# Fitting a minibinder to a streptococcal PTS subunit IIA

The surface this binder covers has a helix on one side, a loop on the other and short stretches of strand between them, with greasy side chains bordered by charged ones. It belongs to the PTS system transporter subunit IIA of Streptococcus.

Target: MKNDDVGIYLEQPLTDKKSALKFLYDNCNIKDHISHNFFLENLEKREKQGSIEIAEGVILPHFEHEALTRTKIIIIRPLESIKNWSSTISKVDLVIALLYKAGDSLNEIKMLMKMLAKDSVIESLKNEEIEIVNQIIRSKLCK

Starting binder, two helices in 63 residues: MSEEEKEEKKKRLRREMRKEMMDELIDLLDKAEKTGESLDEALDVFNDIIDRNKKIEEELLKS

Co-folded model of the target and the binder:
């Protein structure tokens, strides 16, 4: 996928779920097709269907819609842990969002899942500087 | 077993469970790609797997 299809936003001053999801909405280029309220309601409904926490403090929200122009992967690391995300998620250190356009290849999403299976990758995404995080993610997902 | 050894064992179990969980997701995504099923359907199953694994982890941490 292209570099612009992968967004990496570290040390963001996001203090709650509402601000984090607004930031996600603002940075995935869907405003012309999908309202903010529809986006938030969709993610809330999915989170009620089952947990999105793949590791301690690491969540994998996902949104699939035909109106998306391209598939995107957005990584957000808040400056400080977001507390009390939901009744079942007490803190969020890292948001890894999947914005999937129906019909696109799943190759990069599958590669990302293979990477996230490794503790070393999770720790690096939580703790490393932007240059290292870019290298880890973009070397595997971007041409 | 010392408290340190118990914590290392719990960390190892969490790591193994997450690796298995992510492998299951990859298999779900492979199936969805081959059959034309939606990503949302695959991830709904995956979210159920996450909930199962959280319950297992909670039981292990009580001991």
């Amino acid at each position: 996928m292209k570099n612009d299809d992968v967004g990496i936003y570290l040390e963001q001053p996001l203090t709650d779920k509402k601000s984090a999801l607004k930031f996600l909405y603002d940075n995935c280029n869907i405003k012309d097709h999908i309202s903010h309220n529809f986006f938030l309601e969709n993610l809330e409904k999915r989170e009620k269907q089952g947990s999105i926490e793949i590791a301690e403090g690491v969540i994998l929200p996902h949104f699939e819609h035909e109106a998306l122009t391209r598939t995107k992967i957005i990584i957000i690391r808040p400056l400080e842990s977001i507390k009390n995300w939901s009744s079942t998620i007490s803190k969020v250190d890292l948001v890894i969002a999947l914005l999937y356009k129906a019909g696109d290849s799943l190759n990069e999403i599958k590669m990302l899942m293979k990477m996230l299976a490794k503790d070393s990758v999770i720790e690096s995404l939580k703790n490393e500087e932007i240059e290292i995080v870019n290298q880890i993610i973009r070397s595997k997902l971007c041409k | 077993m010392s408290e340190e050894e118990k914590e290392e064992k719990k960390k190892r179990l969490r790591r193994e469970m997450r690796k298995e969980m992510m492998d299951e997701l990859i298999d779900l995504l492979d199936k969805a790609e081959k059959t034309g099923e939606s990503l949302d359907e695959a991830l709904d199953v995956f979210n159920d797997i996450i909930d199962r694994n959280k319950k297992i982890e909670e039981e292990l941490l009580k001991s």

Every structure and outcome here is predicted by computer, and none is measured in an assay. Each trial changes the binder and is compared with the baseline, the best design so far.

## The target's Met113, Ser51 and Arg46

Trial 1 changes leucine 25 to histidine, where the binder's first helix rests on the target's Met113. Predicted binding worsens sharply. No reliable bound structure emerges; a polar ring probably suits this greasy spot poorly.

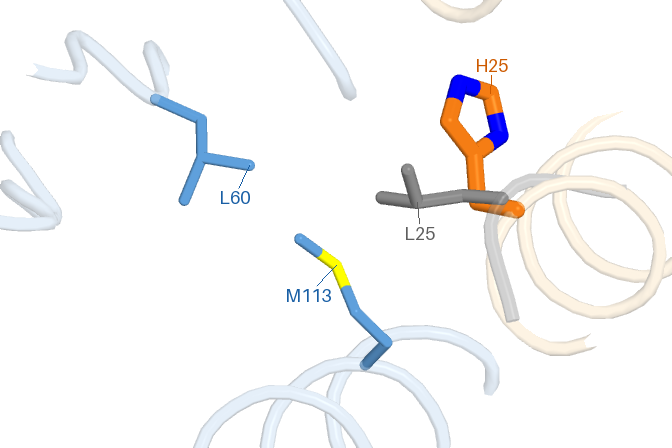
Leucine 25 to histidine near the target's Leu60 and Met113, with the old side chain gray, the new one orange and target residues blue. These views use one predicted model apiece and draw its polar contacts as dashes; the description keeps to bonds found in a majority of the models.

Trial 2 changes aspartate 51 and lysine 54, both in the second helix, to glutamate. Both hydrogen-bond to the target's Ser51, and the lysine forms a salt bridge with its Glu53. The predicted effect on binding is unfavorable. Those bonds disappear, and the binder's Glu54 now faces Glu53, suggesting repulsion where there was attraction.

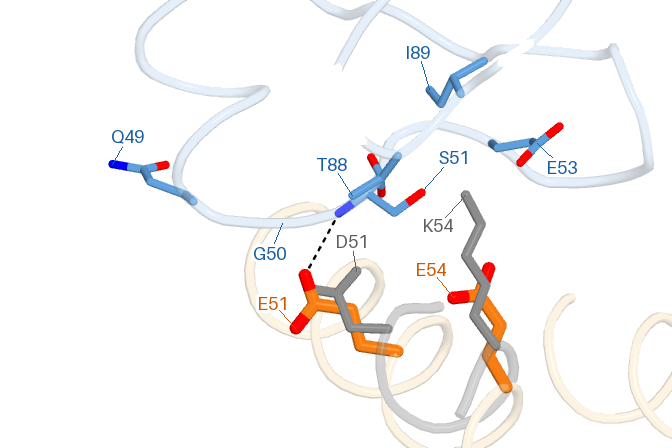
Aspartate 51 and lysine 54 to glutamate, near the target's Gly50, Ser51 and Glu53.

Trial 3 changes methionine 21 to tyrosine and aspartate 44 to glutamate. The old residues touch the target's Ile54 and pair with its Arg46, respectively. The computed verdict is detrimental. With no dependable placement for the binder, the cause stays unclear.

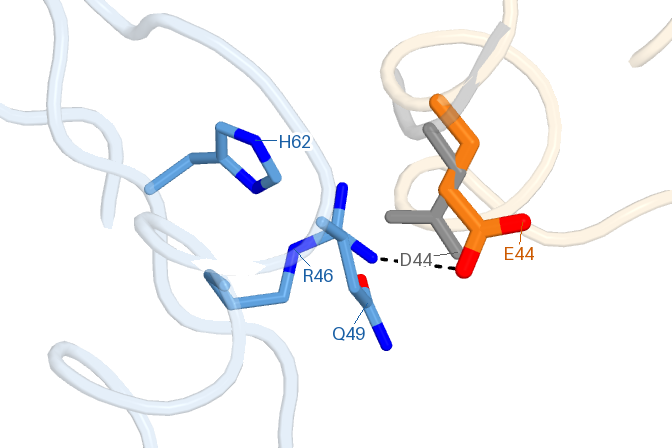
Aspartate 44 to glutamate, near the target's Arg46, Gln49 and His62.

## Along the target's Met113 helix

Trial 4 changes isoleucine 26 to valine, against the target's Met113 and Lys114. Binding is computed to be tighter, and Val26 enters the baseline. It keeps both contacts, while the binder's Met22 gains one with the target's Ile54. Perhaps the smaller side chain lets the helix settle closer.

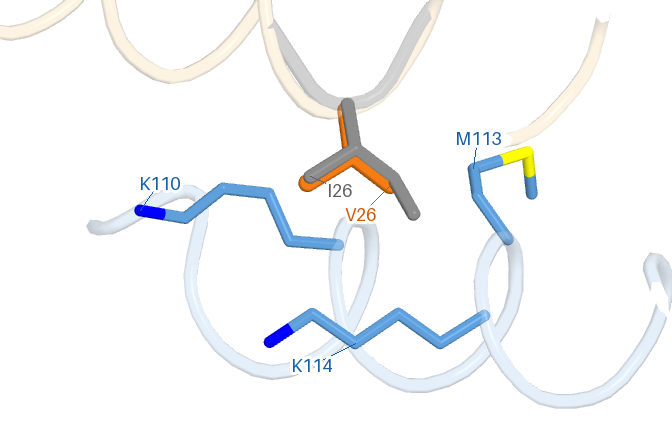
Isoleucine 26 to valine, beside the target's Lys110, Met113 and Lys114.

Trial 5 changes methionine 22 to leucine and leucine 29 to methionine. Met22 spans the target's Ile54, Met113, Leu116 and Ala117; Leu29 touches its Leu106 and Lys110. In the model, the pair seems to hurt binding. Met29 adds the target's Ile109, but Leu22 loses Ile54 and Met113, so methionine's reach may matter at 22.

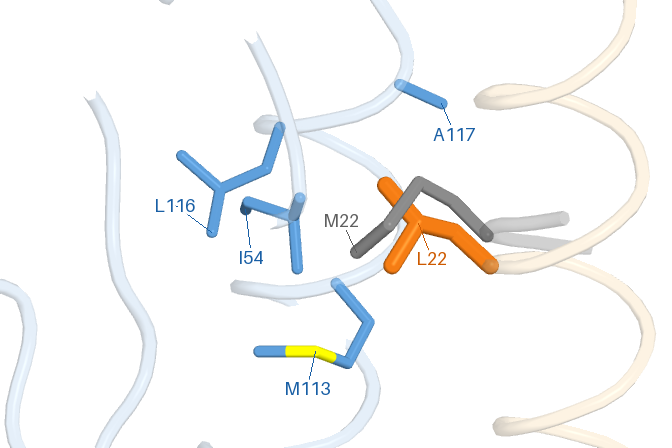
Methionine 22 to leucine, among the target's Ile54, Met113, Leu116 and Ala117.

Trial 6 changes arginine 18 to asparagine and serine 38 to glutamate. Arg18 bonds to the target's Leu116 backbone and Asp119; Ser38, between the binder's helices, grazes the target's Glu64. The predicted call is strongly unfavorable. No trustworthy complex results. Asparagine may be too short and polar, or the new acid may repel Glu64.

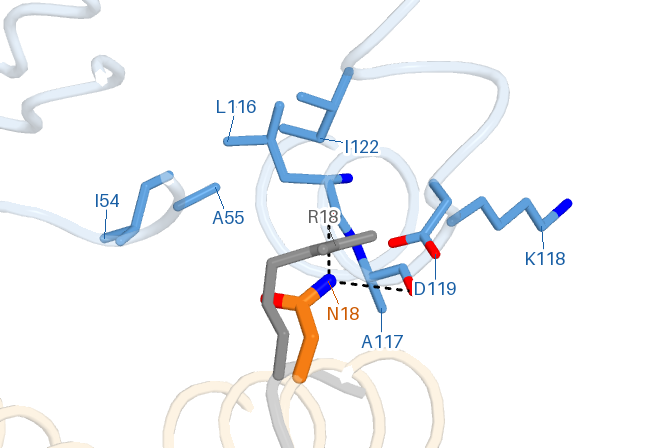
Arginine 18 to asparagine, near the target's Leu116, Ala117 and Asp119.

## Around the target's Glu64, Arg46 and Ile54

Trial 7 changes valine 26 to glutamate and leucine 39 to isoleucine. Val26 lies on the target's Met113 and Lys114; Leu39 touches its Tyr100 and makes a backbone hydrogen bond to Glu64. Predicted binding worsens greatly. Ile39 adds contacts and Glu26 pairs with Lys114, but leaves Met113. A salt bridge may be poor compensation for greasy packing.

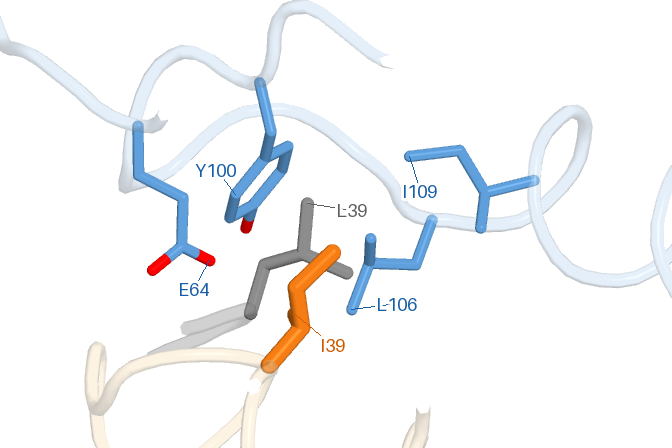
Leucine 39 to isoleucine, near the target's Glu64, Tyr100 and Leu106.

Trial 8 changes aspartate 40 to glutamate. Asp40 pairs with the target's Arg46 and lies against its Glu64. The modelled effect on binding is unfavorable. The salt bridge survives, but packing on Glu64 goes, as does the binder's Met22 contact with Ile54. In this setting, the longer acid may nudge the binder aside.

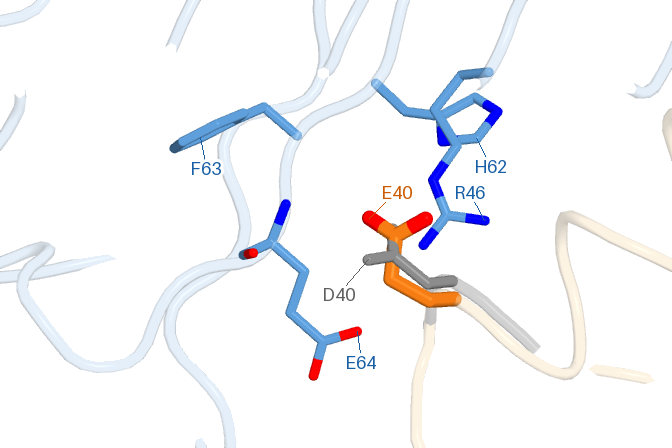
Aspartate 40 to glutamate, near the target's Arg46, His62 and Glu64.

Trial 9 changes methionine 21 to phenylalanine and aspartate 44 to threonine, again at the target's Ile54 and Arg46. The computed verdict is heavily detrimental. Phe21 finds no lasting partner, and Thr44 only brushes Arg46. The missing salt bridge is a plausible cause, though the ring may contribute.

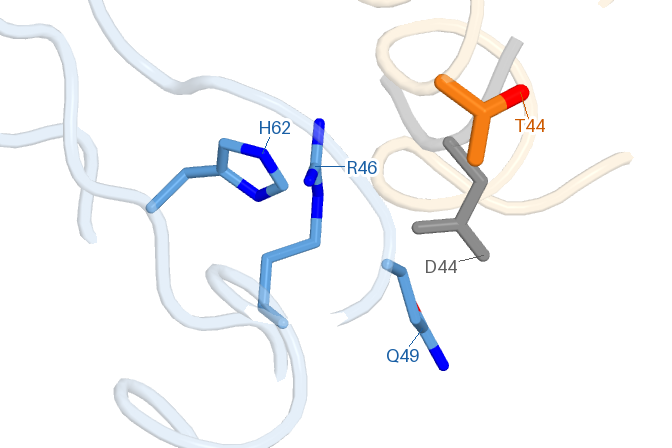
Aspartate 44 to threonine, near the target's Arg46, Gln49 and His62.

Trial 10 changes arginine 18 to leucine and leucine 39 to alanine. Arg18 bonds to the target's Leu116 and Asp119, and Leu39 meets its Glu64 and Tyr100. Computed binding is tighter, so both join the baseline. Leu18 lies against Ala117 and Asp119, and Ala39 against Tyr100 and Leu106. The binder's Asn47 gains a hydrogen bond to the target's Arg46 backbone, while Asp40 loses its hold on Arg46. The second helix seems to reseat, but neither change can be credited alone.

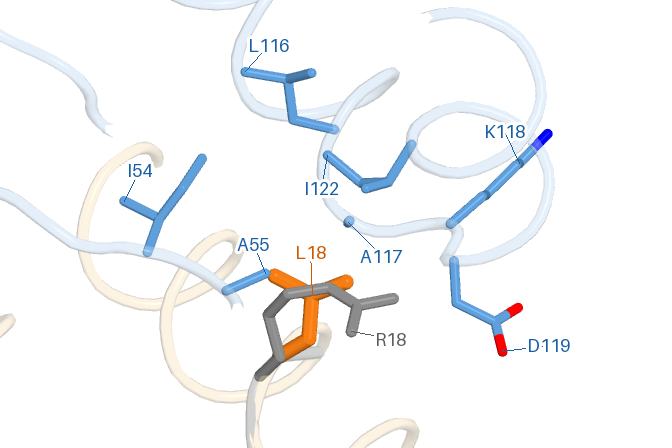
Arginine 18 to leucine, near the target's Leu116, Ala117 and Asp119.

Trial 11 changes methionine 21 to threonine and aspartate 40 to glutamate. Met21 touches the target's Ile54, while Asp40 now only skims its Glu64, Tyr100 and Ala102. The pair seems to help predicted binding, and both are kept. Thr21 has no consistent contact, but the binder's Met22 regains Ile54, and Glu40 reaches Glu64 and Ala102. Unlike in trial 8, extra length may fill a gap, or threonine may account for the gain.

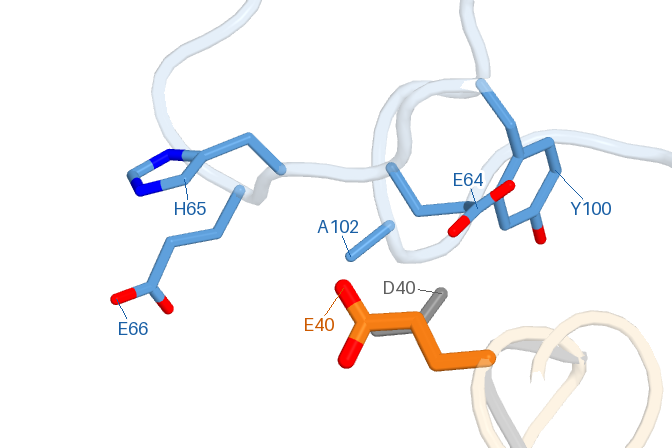
Aspartate 40 to glutamate, near the target's Glu64, Tyr100 and Ala102.

## The target's His62 and the charged rim

Trial 12 changes leucine 18 to arginine and asparagine 47 to serine. Leu18 touches the target's Ala117 and Asp119; Asn47 hydrogen-bonds to its His62 and the backbone of Arg46 and Gly50. The model's call on binding is unfavorable. Arg18 recovers its salt bridge, but Ser47 merely touches Gly50, and the binder's Asp51 releases the target's Ser51. Serine is probably too short to sustain this network.

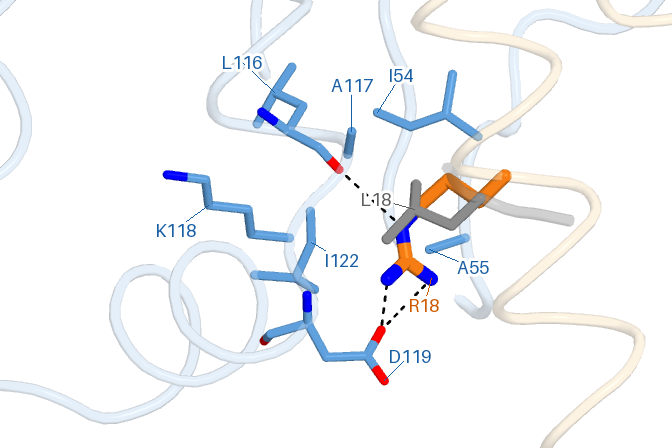
Leucine 18 to arginine, near the target's Ile54, Leu116 and Asp119.

Trial 13 changes methionine 22 to tryptophan and asparagine 47 to tyrosine, replacing the residues on the target's Met113 patch and beside its His62. Predicted binding worsens drastically. The binder has no convincing placement; either large ring could crowd a close-fitting site.

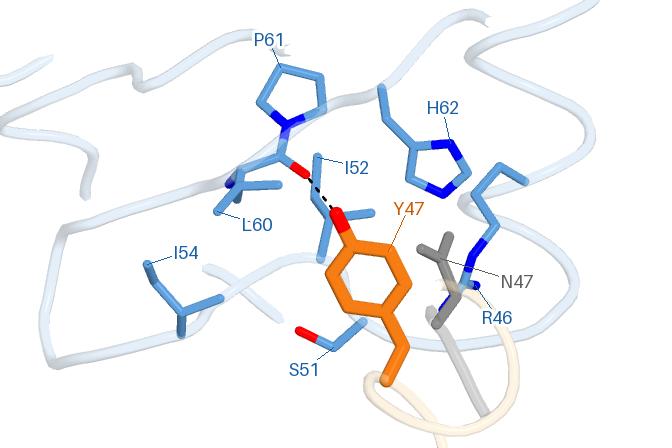
Asparagine 47 to tyrosine, near the target's Arg46, Ser51 and His62.

Trial 14 changes leucine 43 to tyrosine and aspartate 51 to threonine. Leu43 touches the target's Glu64 and Tyr100, and Asp51 sits on its Gly50 and Ser51. The computed effect is very unfavorable. Tyr43 shifts to the target's His62 and Leu98, while Thr51 keeps a backbone bond to Ser51 but loses its packing. The ring may be displacing the helix.

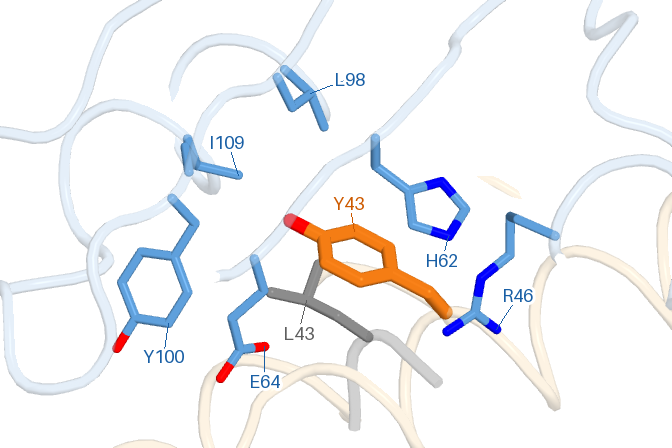
Leucine 43 to tyrosine, among the target's His62, Glu64, Leu98 and Tyr100.

Trial 15 changes asparagine 47 to glutamate and isoleucine 50 to valine. Asn47 links the target's Arg46, Gly50 and His62; Ile50 touches its Ser51 and Ile54. The predicted verdict is severely detrimental. Glu47 pairs with Arg46 and keeps His62 but loses the backbone bonds, and Val50 leaves Ser51. Glutamate lacks asparagine's hydrogen-bond-donating amide, which may explain part of the drop.

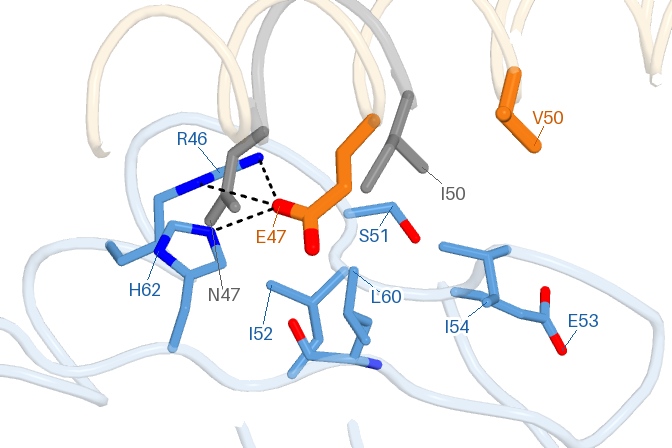
Asparagine 47 to glutamate and isoleucine 50 to valine, near the target's Arg46, Ser51, Ile54 and His62.

Trial 16 changes glutamate 33 to asparagine and aspartate 48 to alanine. Glu33 lies on the target's Leu106 and pairs with its Lys110; Asp48 hardly reaches its Gln49. Computed binding is much weaker. No reliable complex forms, and the lost charge pairing with Lys110 is the likelier suspect.

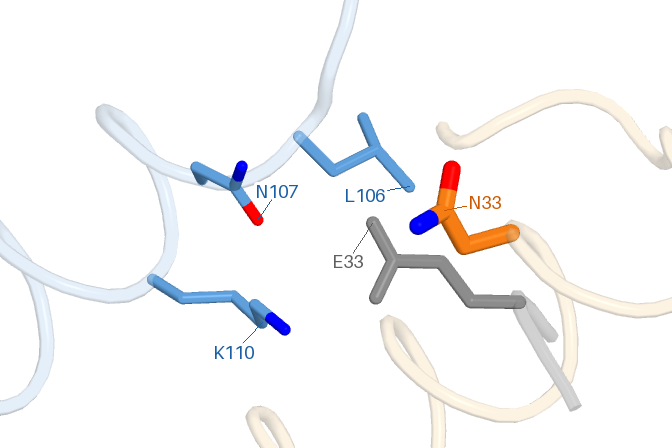
Glutamate 33 to asparagine, near the target's Leu106, Asn107 and Lys110.

## What this surface wants

The best design comes from trial 11 and carries Leu18, Thr21, Val26, Ala39 and Glu40. Its predicted binding is far better than the starting binder's, with a confidently modelled interface.

Final binder: MSEEEKEEKKKRLRREMLKETMDELVDLLDKAEKTGESAEEALDVFNDIIDRNKKIEEELLKS

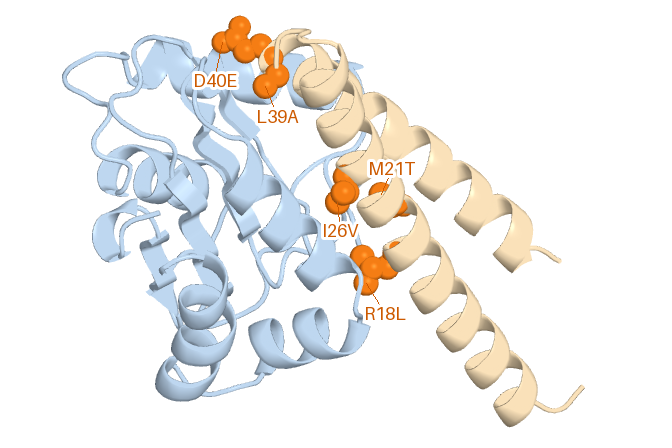
The final complex, with the target pale blue, the binder pale orange and the changed side chains as orange spheres.

On the binder's first helix, the predictions favor modest greasy side chains: Leu18 at the target's Ala117, flexible Met22 and compact Val26 on its Met113, Leu25 nearby, and Leu29 on its Leu106. On the second, they favor small Ala39 and Leu43 at the target's Tyr100, Ile50 at its Ile54, and the hydrogen bonds of Asn47 and Asp51 along its Gly50–Ser51 loop.

Opposite charges line the rim: the binder's Arg15 meets Asp119, Asp30 and Glu33 meet Lys110, Asp44 meets Arg46, and Lys54 meets Glu53. Glutamate at 40 is favored only in company with Leu18, Thr21 and Ala39.

The predictions argue against histidine at 25 and, less directly because the changes come in pairs, against aromatic rings at 21, 22, 43 and 47, an acid facing the target's Glu53, and trading close packing or backbone hydrogen bonds for a salt bridge.